# Replacing side chains in a minibinder for a phage head-tail adapter protein

Our target is a phage head-tail adapter protein from Bacillota: MSRTFDHEVTLIKNVTNYDDLGNPIKDEEKTTILCDLKSIGRSEFYNASVQNMKPEIAFVVHAFEYDNQKLVKFDGIRYSVLRTYSDDDEFIELTCERVIGND

We start from this minibinder: SNKETVKRLKEIAETLEEAGKRKKLTAKLFKYRIKAIKRILKLIKSGKLSKKNLQFAIKEIKNAILFILEDFGPLLISPEEIEEYTREVRSM

A model of the two together, with the target as the first chain:
């Protein structure tokens, strides 16, 4: 299996920050890392459709760089992380669907 | 030691980044790999990585440097330097 990690993906975590007056502000913590792209398997596509989910893309990233972020941005498009999968300690696969309801 | 290895990998990455600036290399993947190395070095410095994850992080820095040398080395440094850095990184 050849993994060159030649694409860039931004991992996004919602955080609470505060303004100069101490008011809470919803903010985003962004970390841009390298990844490989993975095709969505046929059985995963069918299973997701039964559960009314629309997986579109999967990313493989190094597990040590992943901190349970639930949002990612790739090629200008925001995605929600539907599930993660890891069969070893080195890599983790993020199965994602496009965020609907663009602003 | 892991500390000595990380220090040397950082030095090599800095040399390659500086060469890229001198040669005005604008390739997107070159910049991405340099940024990835810097982020991983920051994670290592934080002291938050487990012993196992530290080894994975070091491995990823080594791989990123080897990819830079293979894909961009001829644009950055001499063939002798490419061979020398490649041998050094693989021996770590």
């Amino acid at each position: 299996m050849s993994r060159t990690f030649d694409h860039e993906v931004t991992l996004i975590k919602n955080v609470t920050n505060y303004d100069d007056l101490g008011n809470p502000i919803k903010d985003e913590e962004k970390t841009t890392i390298l990844c490989d792209l993975k095709s969505i398997g046929r059985s995963e596509f069918y299973n997701a459709s039964v559960q009314n989910m629309k997986p579109e893309i999967a990313f493989v990233v190094h597990a040590f760089e992943y901190d349970n972020q639930k949002l990612v941005k790739f090629d200008g498009i925001r995605y929600s992380v539907l599930r993660t999968y890891s069969d070893d300690d080195e890599f983790i696969e993020l199965t994602c669907e496009r965020v609907i309801g663009n602003d | 030691s892991n500390k000595e290895t990380v220090k040397r990998l950082k030095e090599i990455a800095e040399t390659l980044e500086e060469a890229g600036k001198r040669k005005k290399l604008t390739a997107k993947l070159f910049k991405y790999r340099i940024k990835a190395i810097k982020r991983i070095l920051k994670l290592i410095k934080s002291g938050k990585l487990s012993k196992k994850n530290l080894q994975f992080a070091i491995k990823e820095i080594k791989n990123a440097i080897l990819f830079i040398l293979e894909d961009f080395g001829p644009l950055l440094i001499s063939p002798e330097e490419i061979e020398e850095y490649t041998r050094e990184v693989r021996s770590m």

Every structure and binding effect here comes from computation, not from measurement.

## Step 1: R39->G and A57->E

We begin with two binder replacements, R39->G in helix 2 and A57->E in helix 3, and the pair ranks far worse than the start. Originally, R39 lies against target T31 and I33 and forms a salt bridge with target E65, while A57 touches target F64. The variant cannot be placed reliably. Losing the salt bridge could hurt, as could pushing a charge against an aromatic ring, but we cannot separate the two.

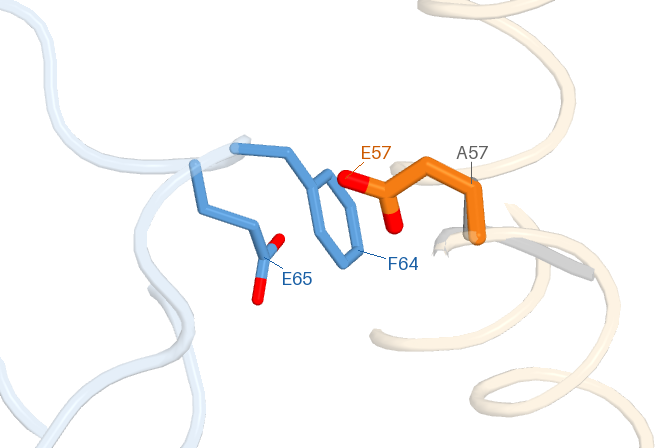
A57->E, overlaid on the earlier pose near target F64 and E65, with the old side chain gray, the new one orange and target residues blue. Dashes in these pictures mark polar contacts in a single prediction; the discussion ignores those that don't recur across predictions.

## Step 2: N63->R

Back on the starting design, N63->R in helix 3 leaves computed binding about the same. The asparagine has no lasting contact, whereas arginine reaches the backbone of target R3. That hydrogen bond brings no evident gain, so N63 stays.

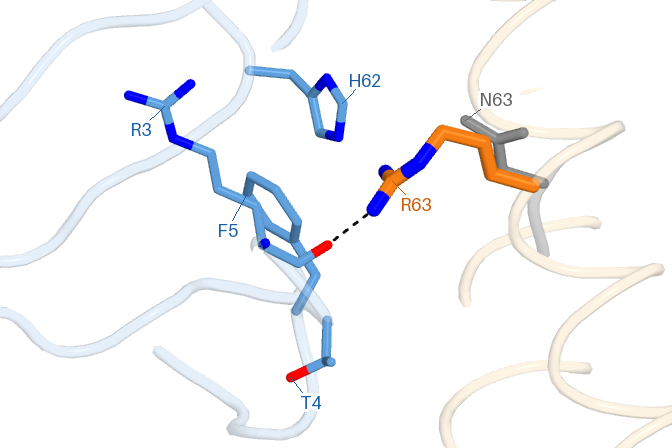
N63->R with target R3, T4, F5 and H62.

## Step 3: K35->R

Next comes K35->R in helix 2, which ranks better. Lysine has no regular partner, but arginine forms a salt bridge with target E8, although binder Y32 loses its contact with target L34. Both side chains are positive, so the gain probably reflects how well arginine's broad, flat tip pairs with a carboxylate. We carry R35 forward.

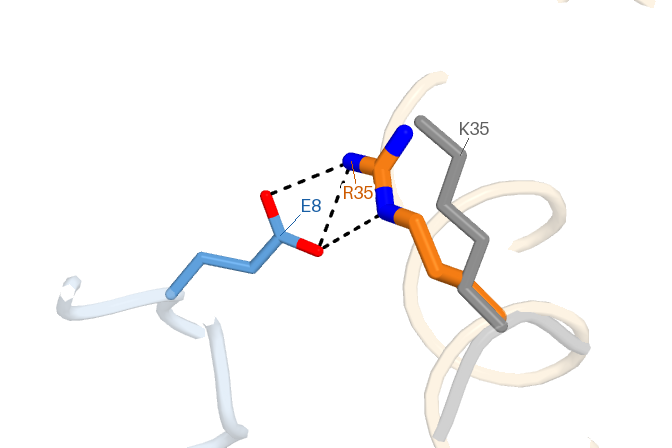
K35->R beside target E8.

## Step 4: F67->S

With F67->S in helix 3, computed binding goes down. The phenylalanine rests against target T4, in a loop, and the much smaller serine keeps no contact. Covering that threonine appears to be useful, and we keep F67.

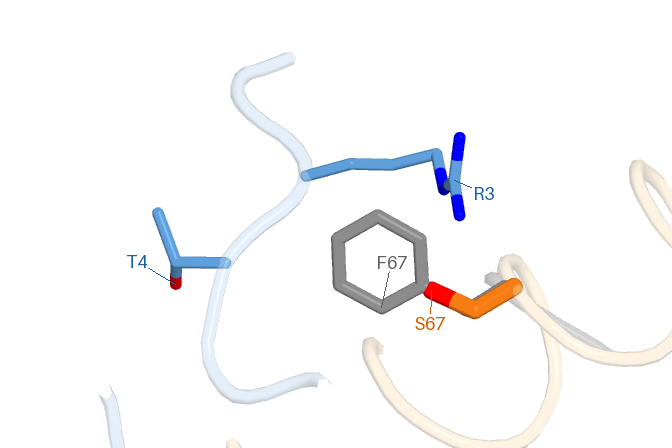
F67->S with target R3 and T4.

## Step 5: R35->M

Returning to helix 2, R35->M ranks far worse than the best design so far. Methionine is long but uncharged, and the salt bridge to target E8 goes with nothing in its place. This suggests that the binder needs a positive charge near that glutamate. R35 stays.

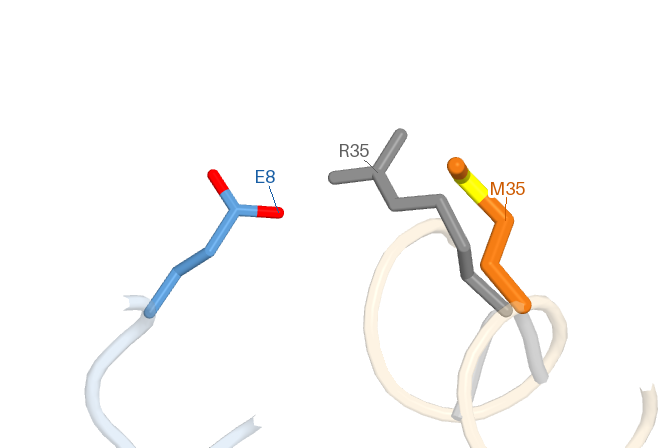
R35->M beside target E8.

## Step 6: R35->F and F56->L

Now we combine R35->F with F56->L in helix 3, and computed binding falls sharply. Before the change, R35 pairs with target E8, and F56 lies against target F64, D89 and E90. Afterward there is no trustworthy pose to inspect. The lost charge, the lost ring at position 56, or both could be responsible, and neither replacement is kept.

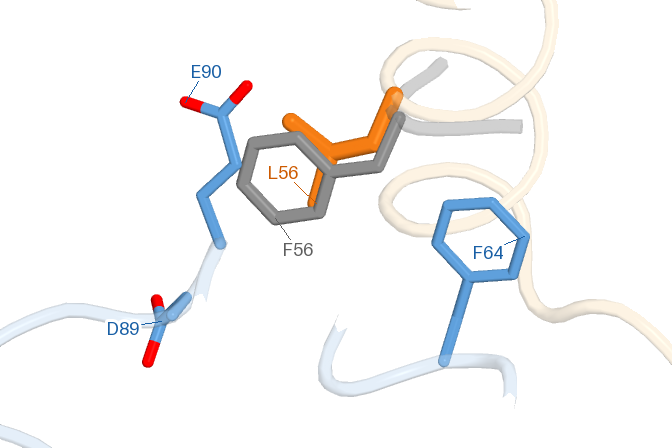
F56->L with target F64, D89 and E90.

## Step 7: A57->L

On its own, A57->L is expected to hurt a great deal. Alanine's methyl group sits against target F64, and with leucine the binder finds no convincing position. Since leucine is also hydrophobic, the likely problem is size. That would fit the earlier variant containing glutamate here, too. We keep A57.

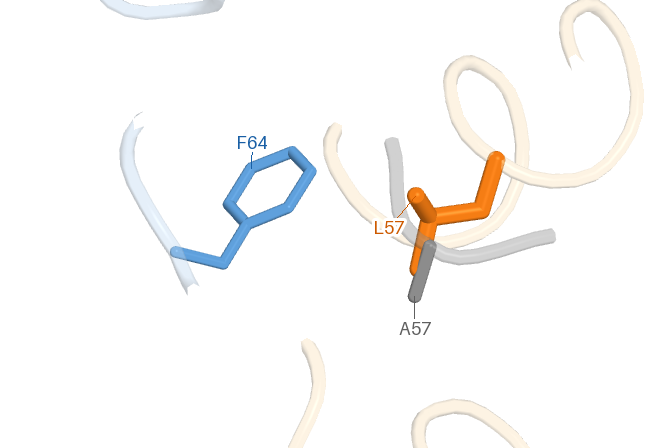
A57->L beside target F64.

## Step 8: F56->T

The single replacement F56->T ranks far worse and is dropped. Phenylalanine spans target F64, D89 and E90, while the threonine variant has no dependable placement. A short, branched, polar side chain probably cannot cover the same stretch from the target's helix to its loop.

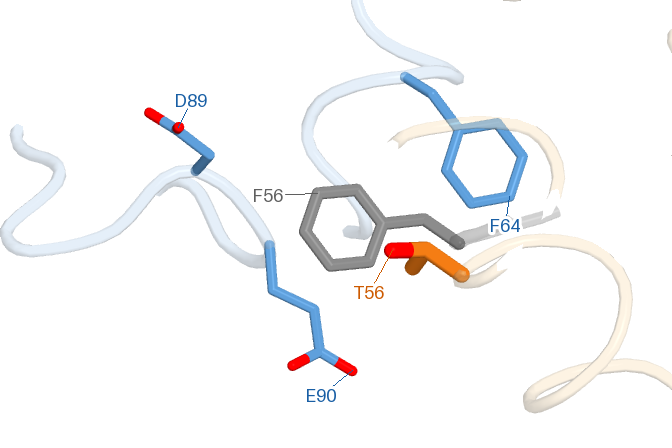
F56->T with target F64, D89 and E90.

## Step 9: Y32->R

In helix 2, Y32->R sends computed binding up. At this point the tyrosine simply leans on target E8. Arginine keeps that contact, adds a salt bridge to the same residue and donates a hydrogen bond to the backbone of target D6. A flexible, positive donor seems well matched to this acidic patch. The best design so far now carries R32 and R35.

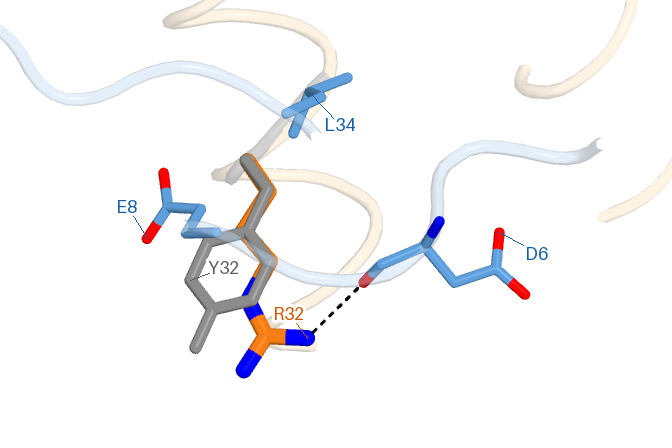
Y32->R with target D6, E8 and L34.

## Step 10: N53->D

N53->D, in helix 3, makes no real difference to the ranking. Asparagine and aspartate have nearly the same shape, and both touch target F64, so this contact seems indifferent to the added charge. N53 remains.

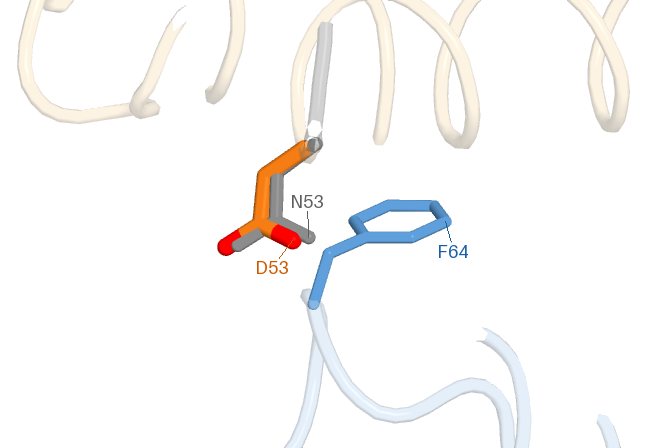
N53->D beside target F64.

## Step 11: R35->N

With R35->N, computed binding holds about level. The salt bridge from position 35 to target E8 disappears, and asparagine finds no stable contact. Why is methionine so costly in step 5, then? The binder now has R32, which plausibly supplies the positive partner for target E8. Both the replacement and the background differ, though, so this is an inference. We retain R35.

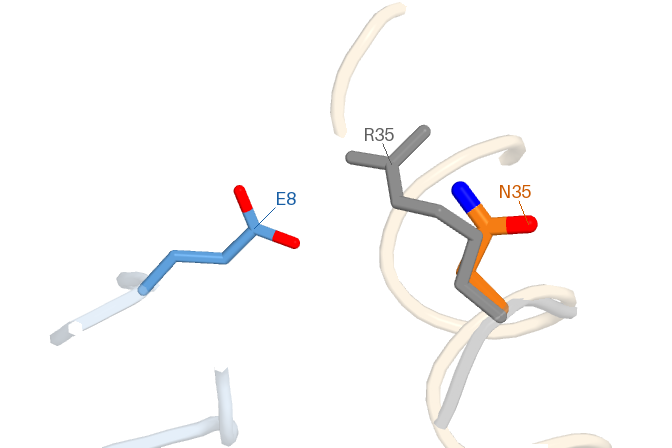
R35->N beside target E8.

## Step 12: F56->Y

F56->Y ranks about the same as the best design so far. Tyrosine meets target F64, D89 and E90 just as phenylalanine does. Set beside the threonine result, this suggests that the large ring matters and an extra hydroxyl adds little. F56 stays.

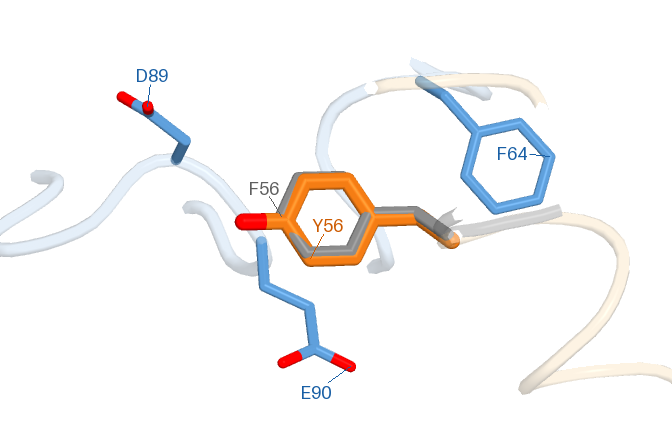
F56->Y with target F64, D89 and E90.

## Step 13: A64->L and E81->K

Together, the binder replacements A64->L in helix 3 and E81->K in helix 4 rank better. Neither original residue holds a contact with the target. The new leucine only grazes target L34, the lysine finds no partner, and binder R33 loses its hydrogen bond to the backbone of target T4.

These contacts do not explain the gain. Leucine might improve local packing, or lysine might make the overall charge suit an acidic site, but neither is tested alone. Both go forward.

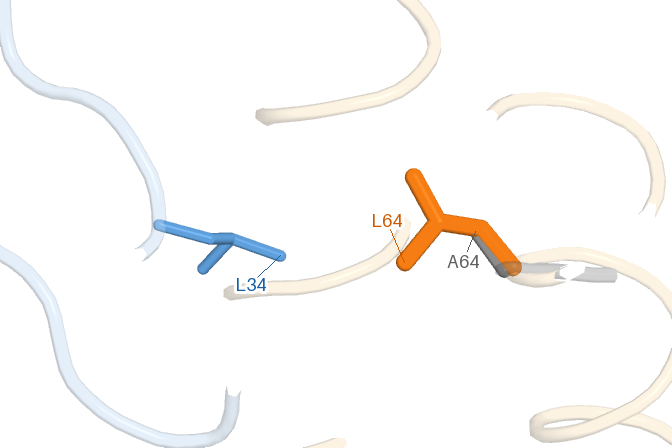
Binder A64->L near target L34.

## Step 14: L43->K and N53->D

Pairing L43->K in helix 2 with N53->D is expected neither to help nor to hurt. Both positions touch target F64 before and after. Lysine's hydrocarbon stem may stand in for leucine while its charged tip stays in water. We adopt neither replacement.

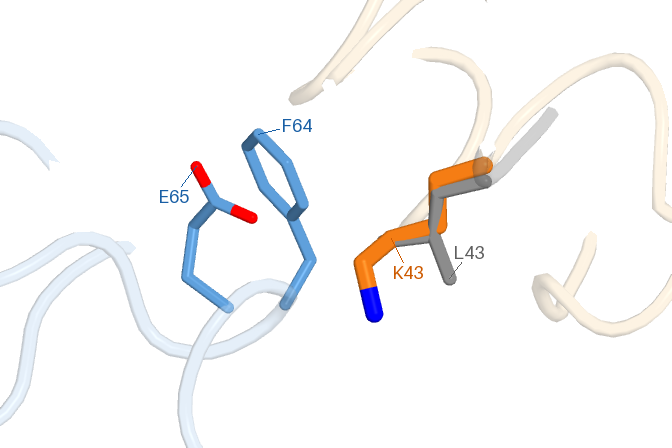
L43->K with target F64 and E65.

## Step 15: N63->R

We revisit N63->R on the best design so far, and the ranking barely moves. Where asparagine has no persistent contact, arginine now hydrogen-bonds to the backbone of target T4 and rests against target F5. Meanwhile, binder R39 loses a hydrogen bond it has by now formed with the backbone of target T32. The replacement is not kept.

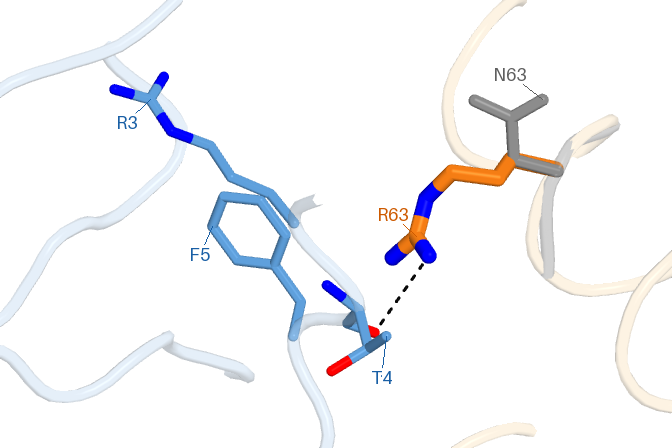
N63->R with target R3, T4 and F5.

## Step 16: N53->D and N63->R

Combining N53->D with N63->R leaves computed binding essentially unchanged. D53 preserves the contact with target F64. R63, unlike asparagine, bonds to the backbone at target R3 and T4 and touches target F5. Perhaps those bonds only repay the cost of displacing water and holding a long side chain still. Both asparagines stay.

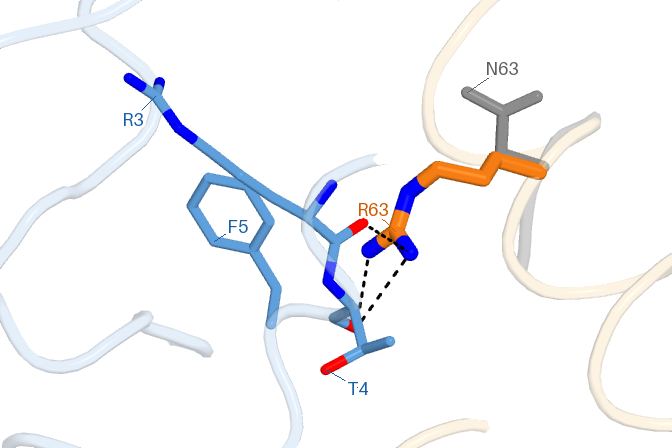
N63->R in the paired variant, with target R3, T4 and F5.

## Step 17: N53->D

Taken alone on this background, N53->D again ranks about level and is set aside. Aspartate touches target F64 as asparagine does. Notice that the hydrogen bond from binder R39 to the backbone of target T32 drops out at no apparent cost, which suggests that it contributes little.

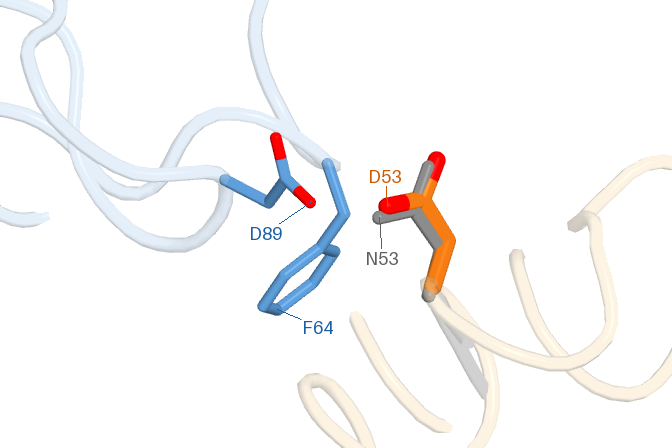
N53->D with target F64 and D89.

## Step 18: L29->M

For L29->M in helix 2, computed binding is much the same. Both side chains lie against target D6, and being nonpolar and similar in size, they seem to do the same job. We keep L29.

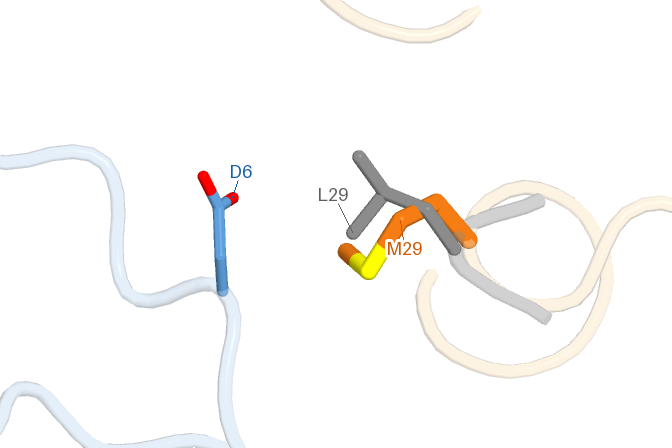
L29->M beside target D6.

## Step 19: A36->Y

A36->Y, also in helix 2, ranks far worse. Alanine sits against target L34. Tyrosine touches both I33 and L34 on that target strand, while binder R39 loses its bond to the backbone of target T32. We have seen that bond go without penalty, so a likelier cause is that the bulky ring disturbs the close fit of helix against strand. A36 stays.

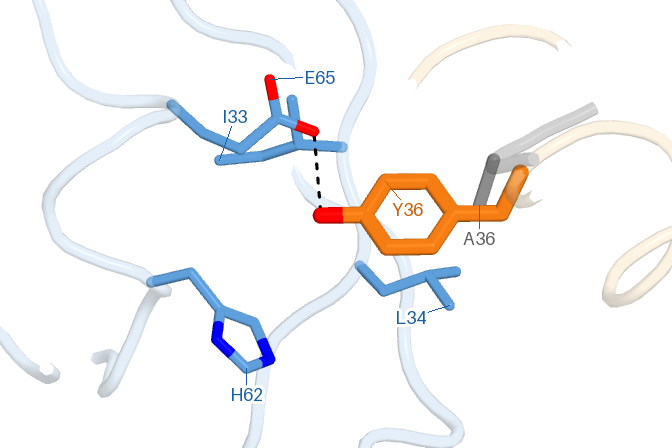
A36->Y with target I33, L34, H62 and E65.

## The design with Y32->R, K35->R, A64->L and E81->K

The best design overall comes from step 13, and it ranks far better than the start. Here is its sequence: SNKETVKRLKEIAETLEEAGKRKKLTAKLFKRRIRAIKRILKLIKSGKLSKKNLQFAIKEIKNLILFILEDFGPLLISPEKIEEYTREVRSM

Its interface is predicted with confidence. Binder R32 bonds to the backbone of target D6 and lies against target E8, while binder R33 and R35 form salt bridges with target D6 and E8, respectively.

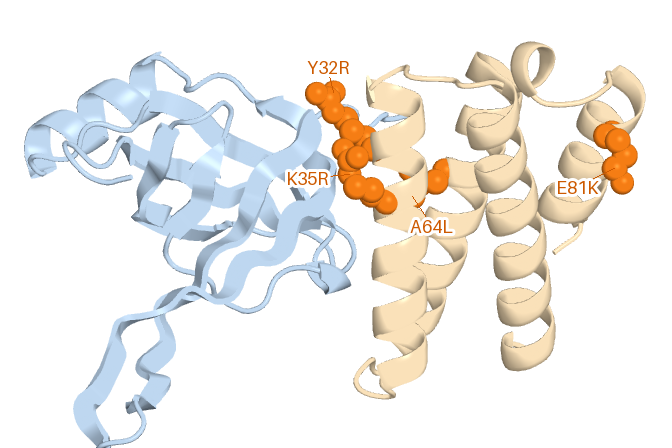
The final complex, with the target pale blue, the binder pale orange and the side chains changed from the start as orange spheres.

So what does this target want from a binder? Along helix 2, the predictions favor positive side chains facing the target's acids. Arginine is expected to help at both 32 and 35, although 35 tolerates asparagine once R32 is present. Binder R39 pairs with target E65, but is never tested alone.

Along helix 3, they favor an aromatic ring at 56, either phenylalanine or tyrosine, and phenylalanine over serine at 67. Binder I40, L43, N53, F56, A57 and E60 gather around target F64. Binder K52 and K59 pair with target D89 and E90, and binder E60 hydrogen-bonds to target H62, though no step probes these polar contacts. Binder L64 and K81 are favored as a pair, for reasons that remain unclear.

The predictions argue against bulky side chains at binder 36 and 57, where alanine appears to allow a close fit, against removing the ring at 56, and against leaving target E8 without a positive neighbor. And as arginine at binder 63 shows, extra contacts alone need not raise computed binding.